# Shaping a minibinder against a Streptomyces nitroreductase

The target is a nitroreductase from Streptomyces.

Target sequence: MTDTIHDNPTPWVADHIRRFEETGGHPRPGVADLLLTTRGRRSGLLRRTALAYVRDGDAYVLTASNAGADRHPSWYLNLLAIPEVTLQVGGATFPATASESARLWPAVVDAMPSYAAYRTATTRKIPLVLVTPTRRAS

Starting binder sequence: GVELALVEIKSPSGNVKRVIVDANKPTIVEFEGKRFKLEPDLDDWDEEEDEDTAAMVLIDIETGYPQPYIVSAKRIRLAQ

In silico complex, binder last:
Amino acid sequence: MTDTIHDNPTPWVADHIRRFEETGGHPRPGVADLLLTTRGRRSGLLRRTALAYVRDGDAYVLTASNAGADRHPSWYLNLLAIPEVTLQVGGATFPATASESARLWPAVVDAMPSYAAYRTATTRKIPLVLVTPTRRAS
Amino acid sequence: GVELALVEIKSPSGNVKRVIVDANKPTIVEFEGKRFKLEPDLDDWDEEEDEDTAAMVLIDIETGYPQPYIVSAKRIRLAQ
């Protein structure tokens, strides 16, 4: 029947999602945030988390910084395997398709200067993901 | 056994702090004059992980959000 969405249970993420819902998509000042739902690459379960984003035209740029951890976040690994995702921006929820793009780092750093530290200090390359709303042929 | 993690935190300025914490509970850590909460990351339950790897995240207590610090953690196992 209806697929259950499983929110990331990590306490700070759960708090962030709660604030996102309570504020109509504006959990914190000065940062553009969205909710991302991916499908678990092993479990098949719908997984939802909350991320900062930067716009690139009609698309949304996500940074797989994983809060500074030296491993990729689950949402990134999920969308590599299953690129069809769902975004919620403000009150709007819509399907989208993910792809990887490294060219957008300057835009990410311009919008979120603190993210420069992730890029230079970590031993892993931090992926950028371009998430484009799904187009329909008319 | 006791589940401990050795956590290395690297600040944007290049300073490093190393702590041993309970891998399953939050710990308050001071670093560079700020207080942080070092807590388990619970977002990996549908993927396989190296048994020696611990998943931890560093949260700025004042904001409730992660900061751009680099965090690595390894599980420490005590002998029987």

Every structure and binding outcome here comes from a model's predictions, not from measurement.

## The acidic loop and scattered edge positions

What does aspartate do in place of the binder's Glu47, which forms a salt bridge with the target's Arg41? By the model, the mutant is about as likely to bind, and the starting design stays. The shorter side chain only grazes the target's Arg41 and Arg42, so this bridge seems dispensable.

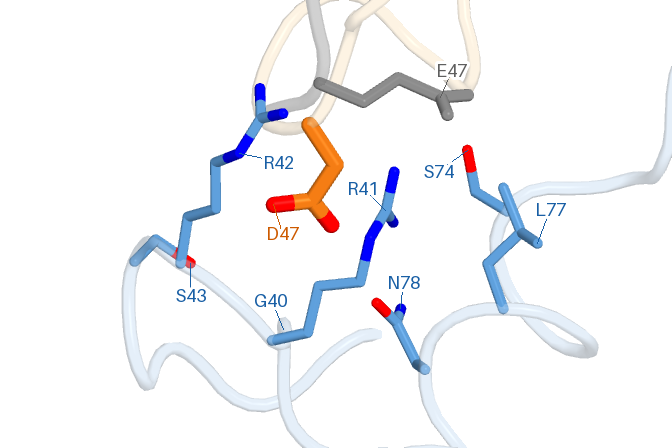
Aspartate (orange) in place of Glu47 (gray), with target residues including Arg41 and Arg42 in blue. Here and below, any dashes link polar atoms that lie close in one sampled model; the description keeps to bonds found in a majority of the models.

How about asparagine in place of the binder's Asp44, which just brushes the target's Ser74? The model rates binding less likely, and the mutation is dropped. It cannot place this mutant with confidence. The faint contact explains little, but negative charge may matter near this arginine-rich surface.

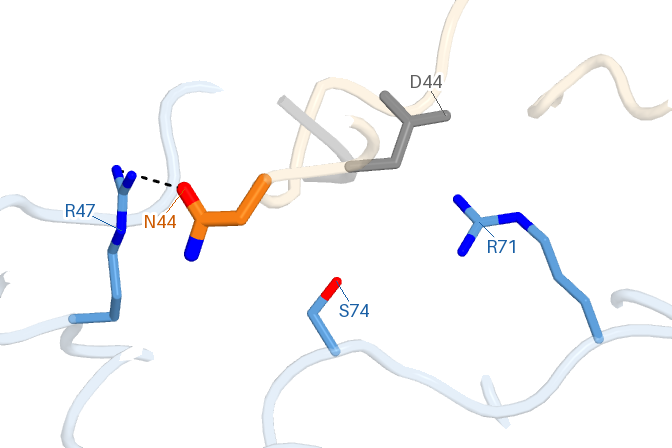
Asparagine in place of Asp44, with the target's Arg47, Arg71 and Ser74.

What follows from valine in place of Pro12, tryptophan in place of Ala55 and asparagine in place of Ser72? These binder residues lightly touch the target's Ala117, Arg71 and Asp70, respectively. Binding becomes far less likely in the model, so all are discarded. No reliable pose emerges. Tryptophan could crowd the interface, but no mutation is isolated.

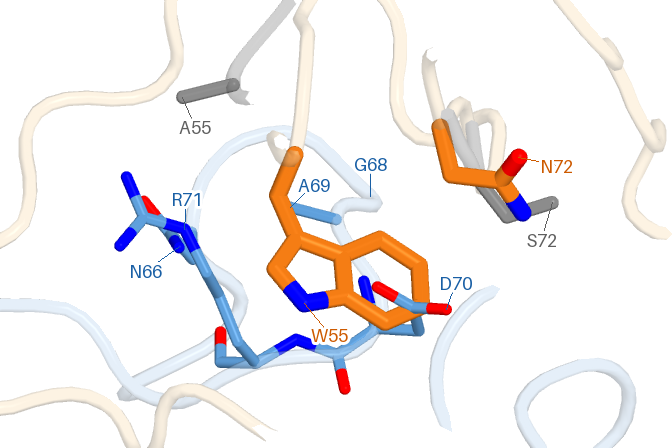
Tryptophan in place of Ala55 and asparagine in place of Ser72, overlaid on the earlier pose by the target's Asp70 and Arg71.

## The Trp12 patch and neighboring contacts

Suppose the binder takes arginine in place of Trp45, methionine in place of Ile59 and phenylalanine in place of Tyr65: what then? Trp45 has no consistent partner, while Ile59 rests on the target's Trp12. Tyr65 lies against the target's Trp12, His16 and Arg28 and hydrogen-bonds to His16 and Arg19. This mutant is far less likely to bind, by the model, and is set aside. Its placement is uncertain. Charge repulsion or disturbed packing could be responsible.

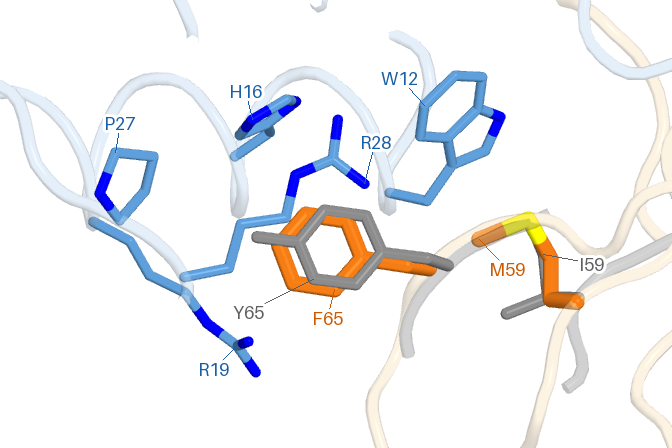
Phenylalanine in place of Tyr65 and methionine in place of Ile59, with the target's Trp12, His16, Arg19 and Arg28.

What of alanine in place of the binder's Ile70, which sits against the target's Tyr118, Ala121 and Thr122? The model finds the mutant more likely to bind, making it the best design so far. Alanine still meets Ala121 and Thr122, and the binder's Pro68 shifts its contact from the target's Ser114 to Ala117. Removing the branched side chain may let this strand settle more comfortably.

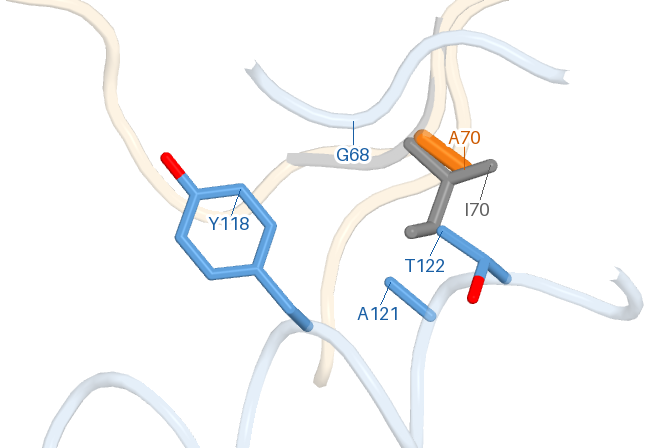
Alanine in place of Ile70, with the target's Tyr118, Ala121 and Thr122.

How does histidine fare in place of the binder's Tyr65, the ring against the target's Trp12, His16 and Arg28? Predicted binding is far less likely, so tyrosine stays. The model finds no dependable arrangement. A smaller, more polar ring probably covers this patch poorly.

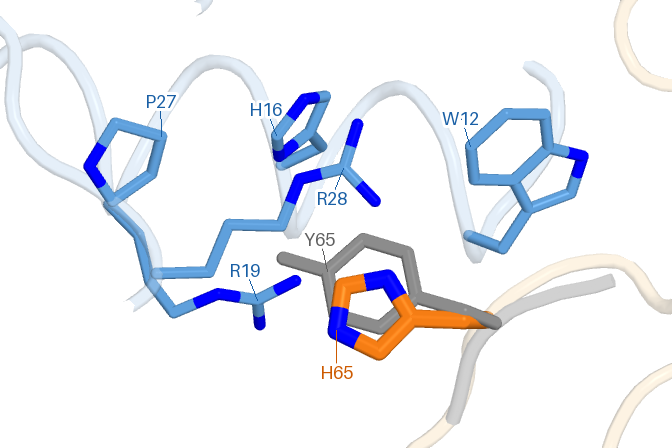
Histidine in place of Tyr65, overlaid on the earlier pose with the target's Trp12, His16 and Arg28.

What happens with glutamine in place of the binder's Asp41, a hydrogen-bond partner of the target's Thr10? The modelled likelihood of binding hardly moves, and aspartate is retained. Glutamine bonds to the backbone of the target's Asn66 instead. The binder's Asp43 loses its bonds to the target's Thr10 and Ser74, while the binder's Val57 gains contact with the target's Ala67. Gains and losses appear to cancel.

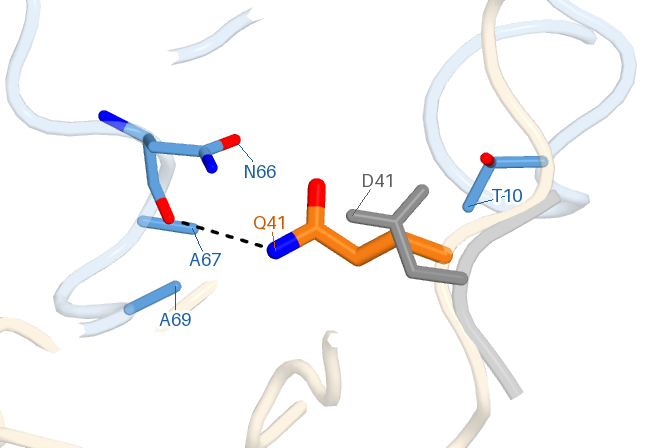
Glutamine in place of Asp41, with the target's Thr10, Asn66 and Ala67.

And asparagine in place of the binder's Ala70, which touches the target's Ala121 and Thr122? By the model, this mutant is less likely to bind, so alanine remains. Asparagine hydrogen-bonds to the target's Asp70 and Gly68 backbone but leaves Thr122. Farther away, the binder's Trp45 and Asp46 lose packing against the target's Arg71 and Arg42. The new bonds may not repay those losses.

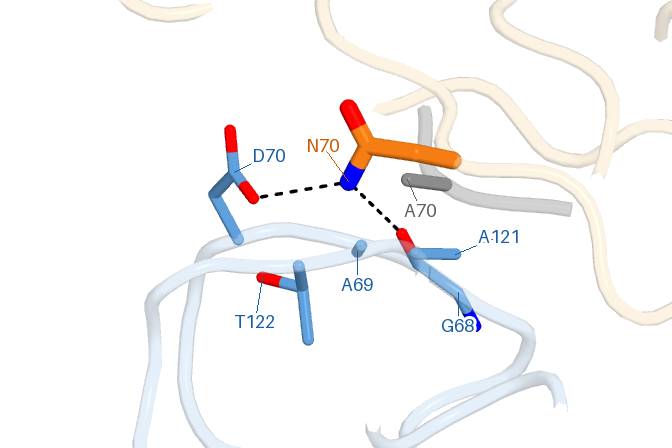
Asparagine in place of Ala70, with the target's Gly68, Asp70, Ala121 and Thr122.

What does leucine do in place of the binder's Pro66, which nestles against the target's Trp12 and Ala67? The model judges binding far less likely, and proline is kept. No trustworthy pose results. Both residues are nonpolar, so proline's compact shape or its restraint on the backbone is probably what counts.

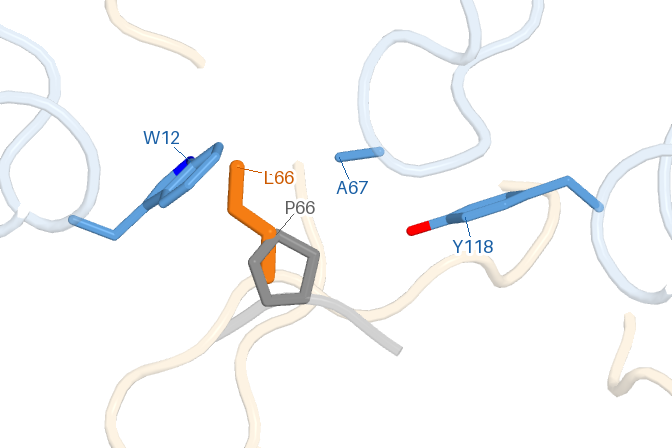
Leucine in place of Pro66, overlaid on the earlier pose with the target's Trp12 and Ala67.

## The acidic loop and its partners

What comes of glutamine in place of Asp41, leucine in place of Trp45 and glutamate in place of Asp46? In the best design so far, the binder's Asp41 bonds to the target's Thr10, and Trp45 contacts its Arg41 and Arg71. The binder's Asp46 bonds to the target's Ser43 and Arg41 backbone and forms a salt bridge with Arg47. The mutant is about equally likely to bind, by the model, and is not adopted. Glutamate keeps the bridge and bonds to the backbone of the target's Arg42 and Ser43, while glutamine and leucine make only glancing contact.

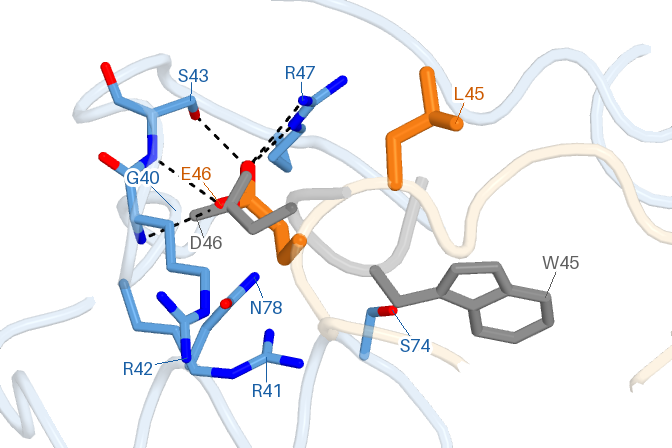
Glutamate in place of Asp46 and leucine in place of Trp45, with the target's Arg41, Arg42, Ser43 and Arg47.

What about glutamate in place of the binder's Asp46 alone, with the same target partners? Binding is more likely in the model, and this becomes the best design so far. Glutamate preserves the Arg47 bridge and hydrogen-bonds along the target's backbone from Arg41 to Ser43. Its extra carbon apparently gives it better reach into this loop. The accompanying mutations in the previous mutant probably masked that benefit.

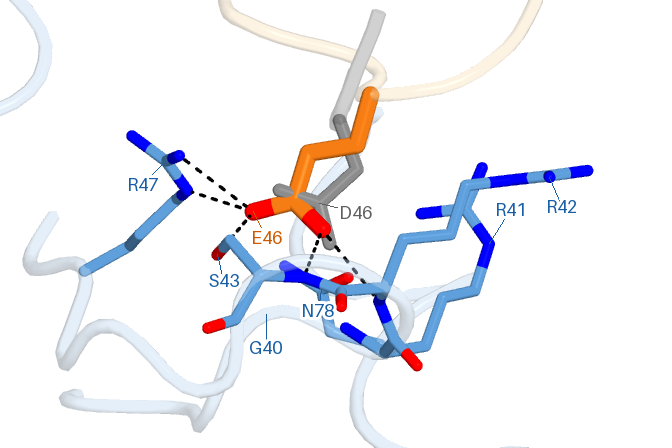
Glutamate in place of Asp46, with the target's Gly40 to Ser43 and Arg47.

How does glutamate behave in place of the binder's Leu42, which lies on the target's Pro9 and Thr10? The mutant comes out less likely to bind in the model, so leucine stays. The backbone bond to Thr10 and the Pro9 contact survive, but packing on Thr10 goes. This uncharged patch seems to prefer a nonpolar partner.

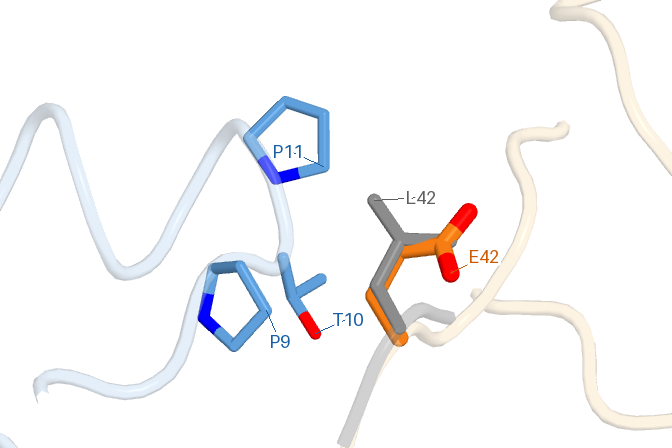
Glutamate in place of Leu42, with the target's Pro9, Thr10 and Pro11.

What if the binder has serine in place of Asp43, arginine in place of Glu49 and isoleucine in place of Thr53? Asp43 bonds to the target's Thr10 and Ser74, Glu49 skims its Arg71, and Thr53 has no regular contact. The model makes binding less likely, and none is carried forward. Serine loses Ser74, arginine brings positive charge near the target's Arg42, and isoleucine finds no partner. The binder's Asp44 also loses a salt bridge with the target's Arg47. Reduced charge complementarity is plausible, though no single mutation can be blamed.

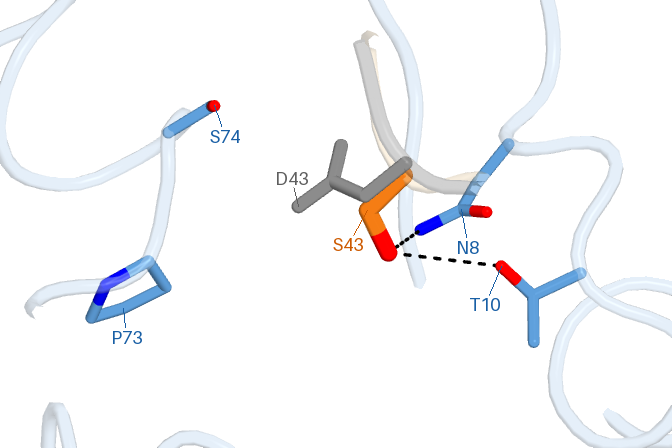
Serine in place of Asp43, with the target's Asn8, Thr10 and Ser74.

## Across the binding face

What results from proline in place of Trp45, phenylalanine in place of Tyr65 and histidine in place of Ala70? The binder's Trp45 contacts the target's Arg41, Arg71, His72 and Ser74, and Tyr65 covers the Trp12 patch. The binder's Ala70 now only grazes the target's Gly68. By the model, this mutant is more likely to bind, and it becomes the best design so far.

Proline keeps just the backbone bond to the target's Arg41 and may stiffen the binder's loop. Phenylalanine preserves tyrosine's packing without its hydrogen bonds, so the hydroxyl appears unnecessary here. Histidine bonds to the target's Asp70 and Ala121 backbone and, unlike asparagine, also reaches Thr122. The credit cannot be divided among them.

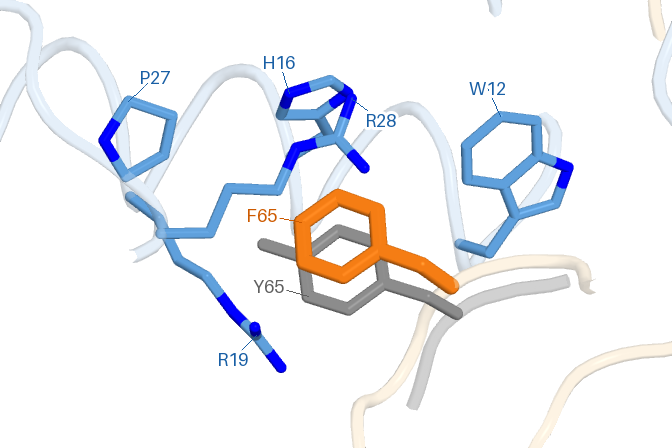
Phenylalanine in place of Tyr65, with the target's Trp12, His16, Arg19 and Arg28.

What does glycine do in place of the binder's Glu46, which engages the target's Gly40 to Ser43 and Arg47? The mutant is far less likely to bind, by the model, and is rejected. Glycine merely brushes the target's Arg42, and the binder's Pro45 and Glu49 lose their links to the target's Arg41 and Arg71. Glutamate evidently helps anchor the whole loop.

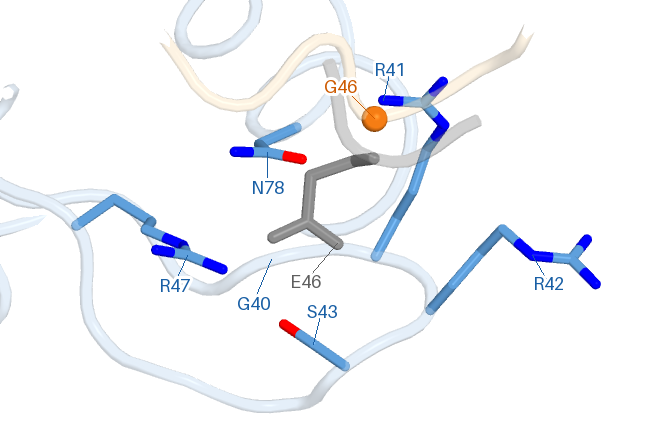
Glycine in place of Glu46, with the target's Gly40 to Ser43 and Arg47.

What about aspartate in place of Glu39, histidine in place of Glu46 and aspartate in place of Glu49? The binder's Glu39 contacts the target's Pro11 and Trp12 backbone, while Glu46 and Glu49 form salt bridges with its Arg47 and Arg71. The model considers binding far less likely, so the glutamates remain. It offers no convincing placement. Losing the acid at 46 is a plausible cause, though the shortened side chains may contribute.

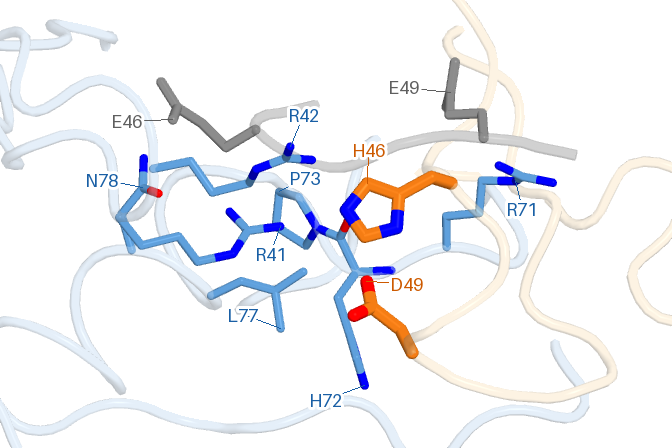
Histidine in place of Glu46 and aspartate in place of Glu49, overlaid on the earlier pose with the target's Arg41, Arg42 and Arg71.

## The whole interface

The best design overall carries Pro45, Glu46, Phe65 and His70. It has a confidently predicted interface and, by the model, is far more likely to bind than the starting design.

Final binder sequence: GVELALVEIKSPSGNVKRVIVDANKPTIVEFEGKRFKLEPDLDDPEEEEDEDTAAMVLIDIETGFPQPYHVSAKRIRLAQ

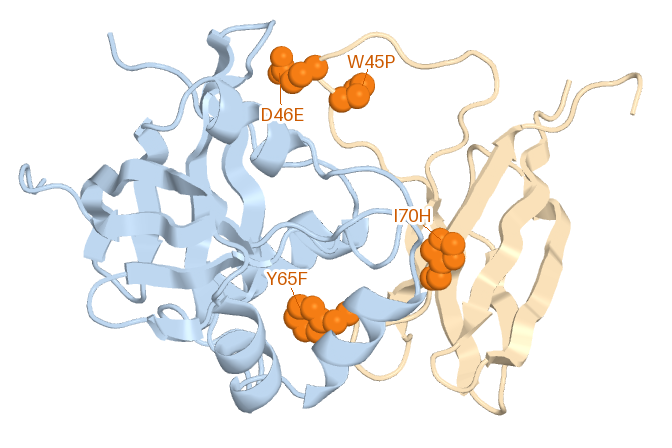
The final complex, with the target pale blue, the binder pale orange and the changed side chains as orange spheres.

The predictions favor an acidic binder loop facing the target's arginines. Glutamate at 46 is its clearest anchor, pairing with the target's Arg47 and bonding to its Arg42 and Ser43. The binder's Asp44 is worth keeping, and probably Asp43 and Glu49 too, while position 47 accepts either acid.

They also favor nonpolar cover for the target's Pro9, Thr10 and Trp12: leucine at binder position 42, phenylalanine or tyrosine at 65 and proline at 66, alongside Val57 and Ile59. At binder position 70, facing the target's Ala121 and Thr122, alanine is preferred to isoleucine or asparagine, and histidine suits the final combination.

The predictions argue against removing the acid at 44 or 46, charging position 42, and using histidine at 65 or leucine at 66. Arginine in the acidic loop also looks risky, though it appears only alongside other mutations.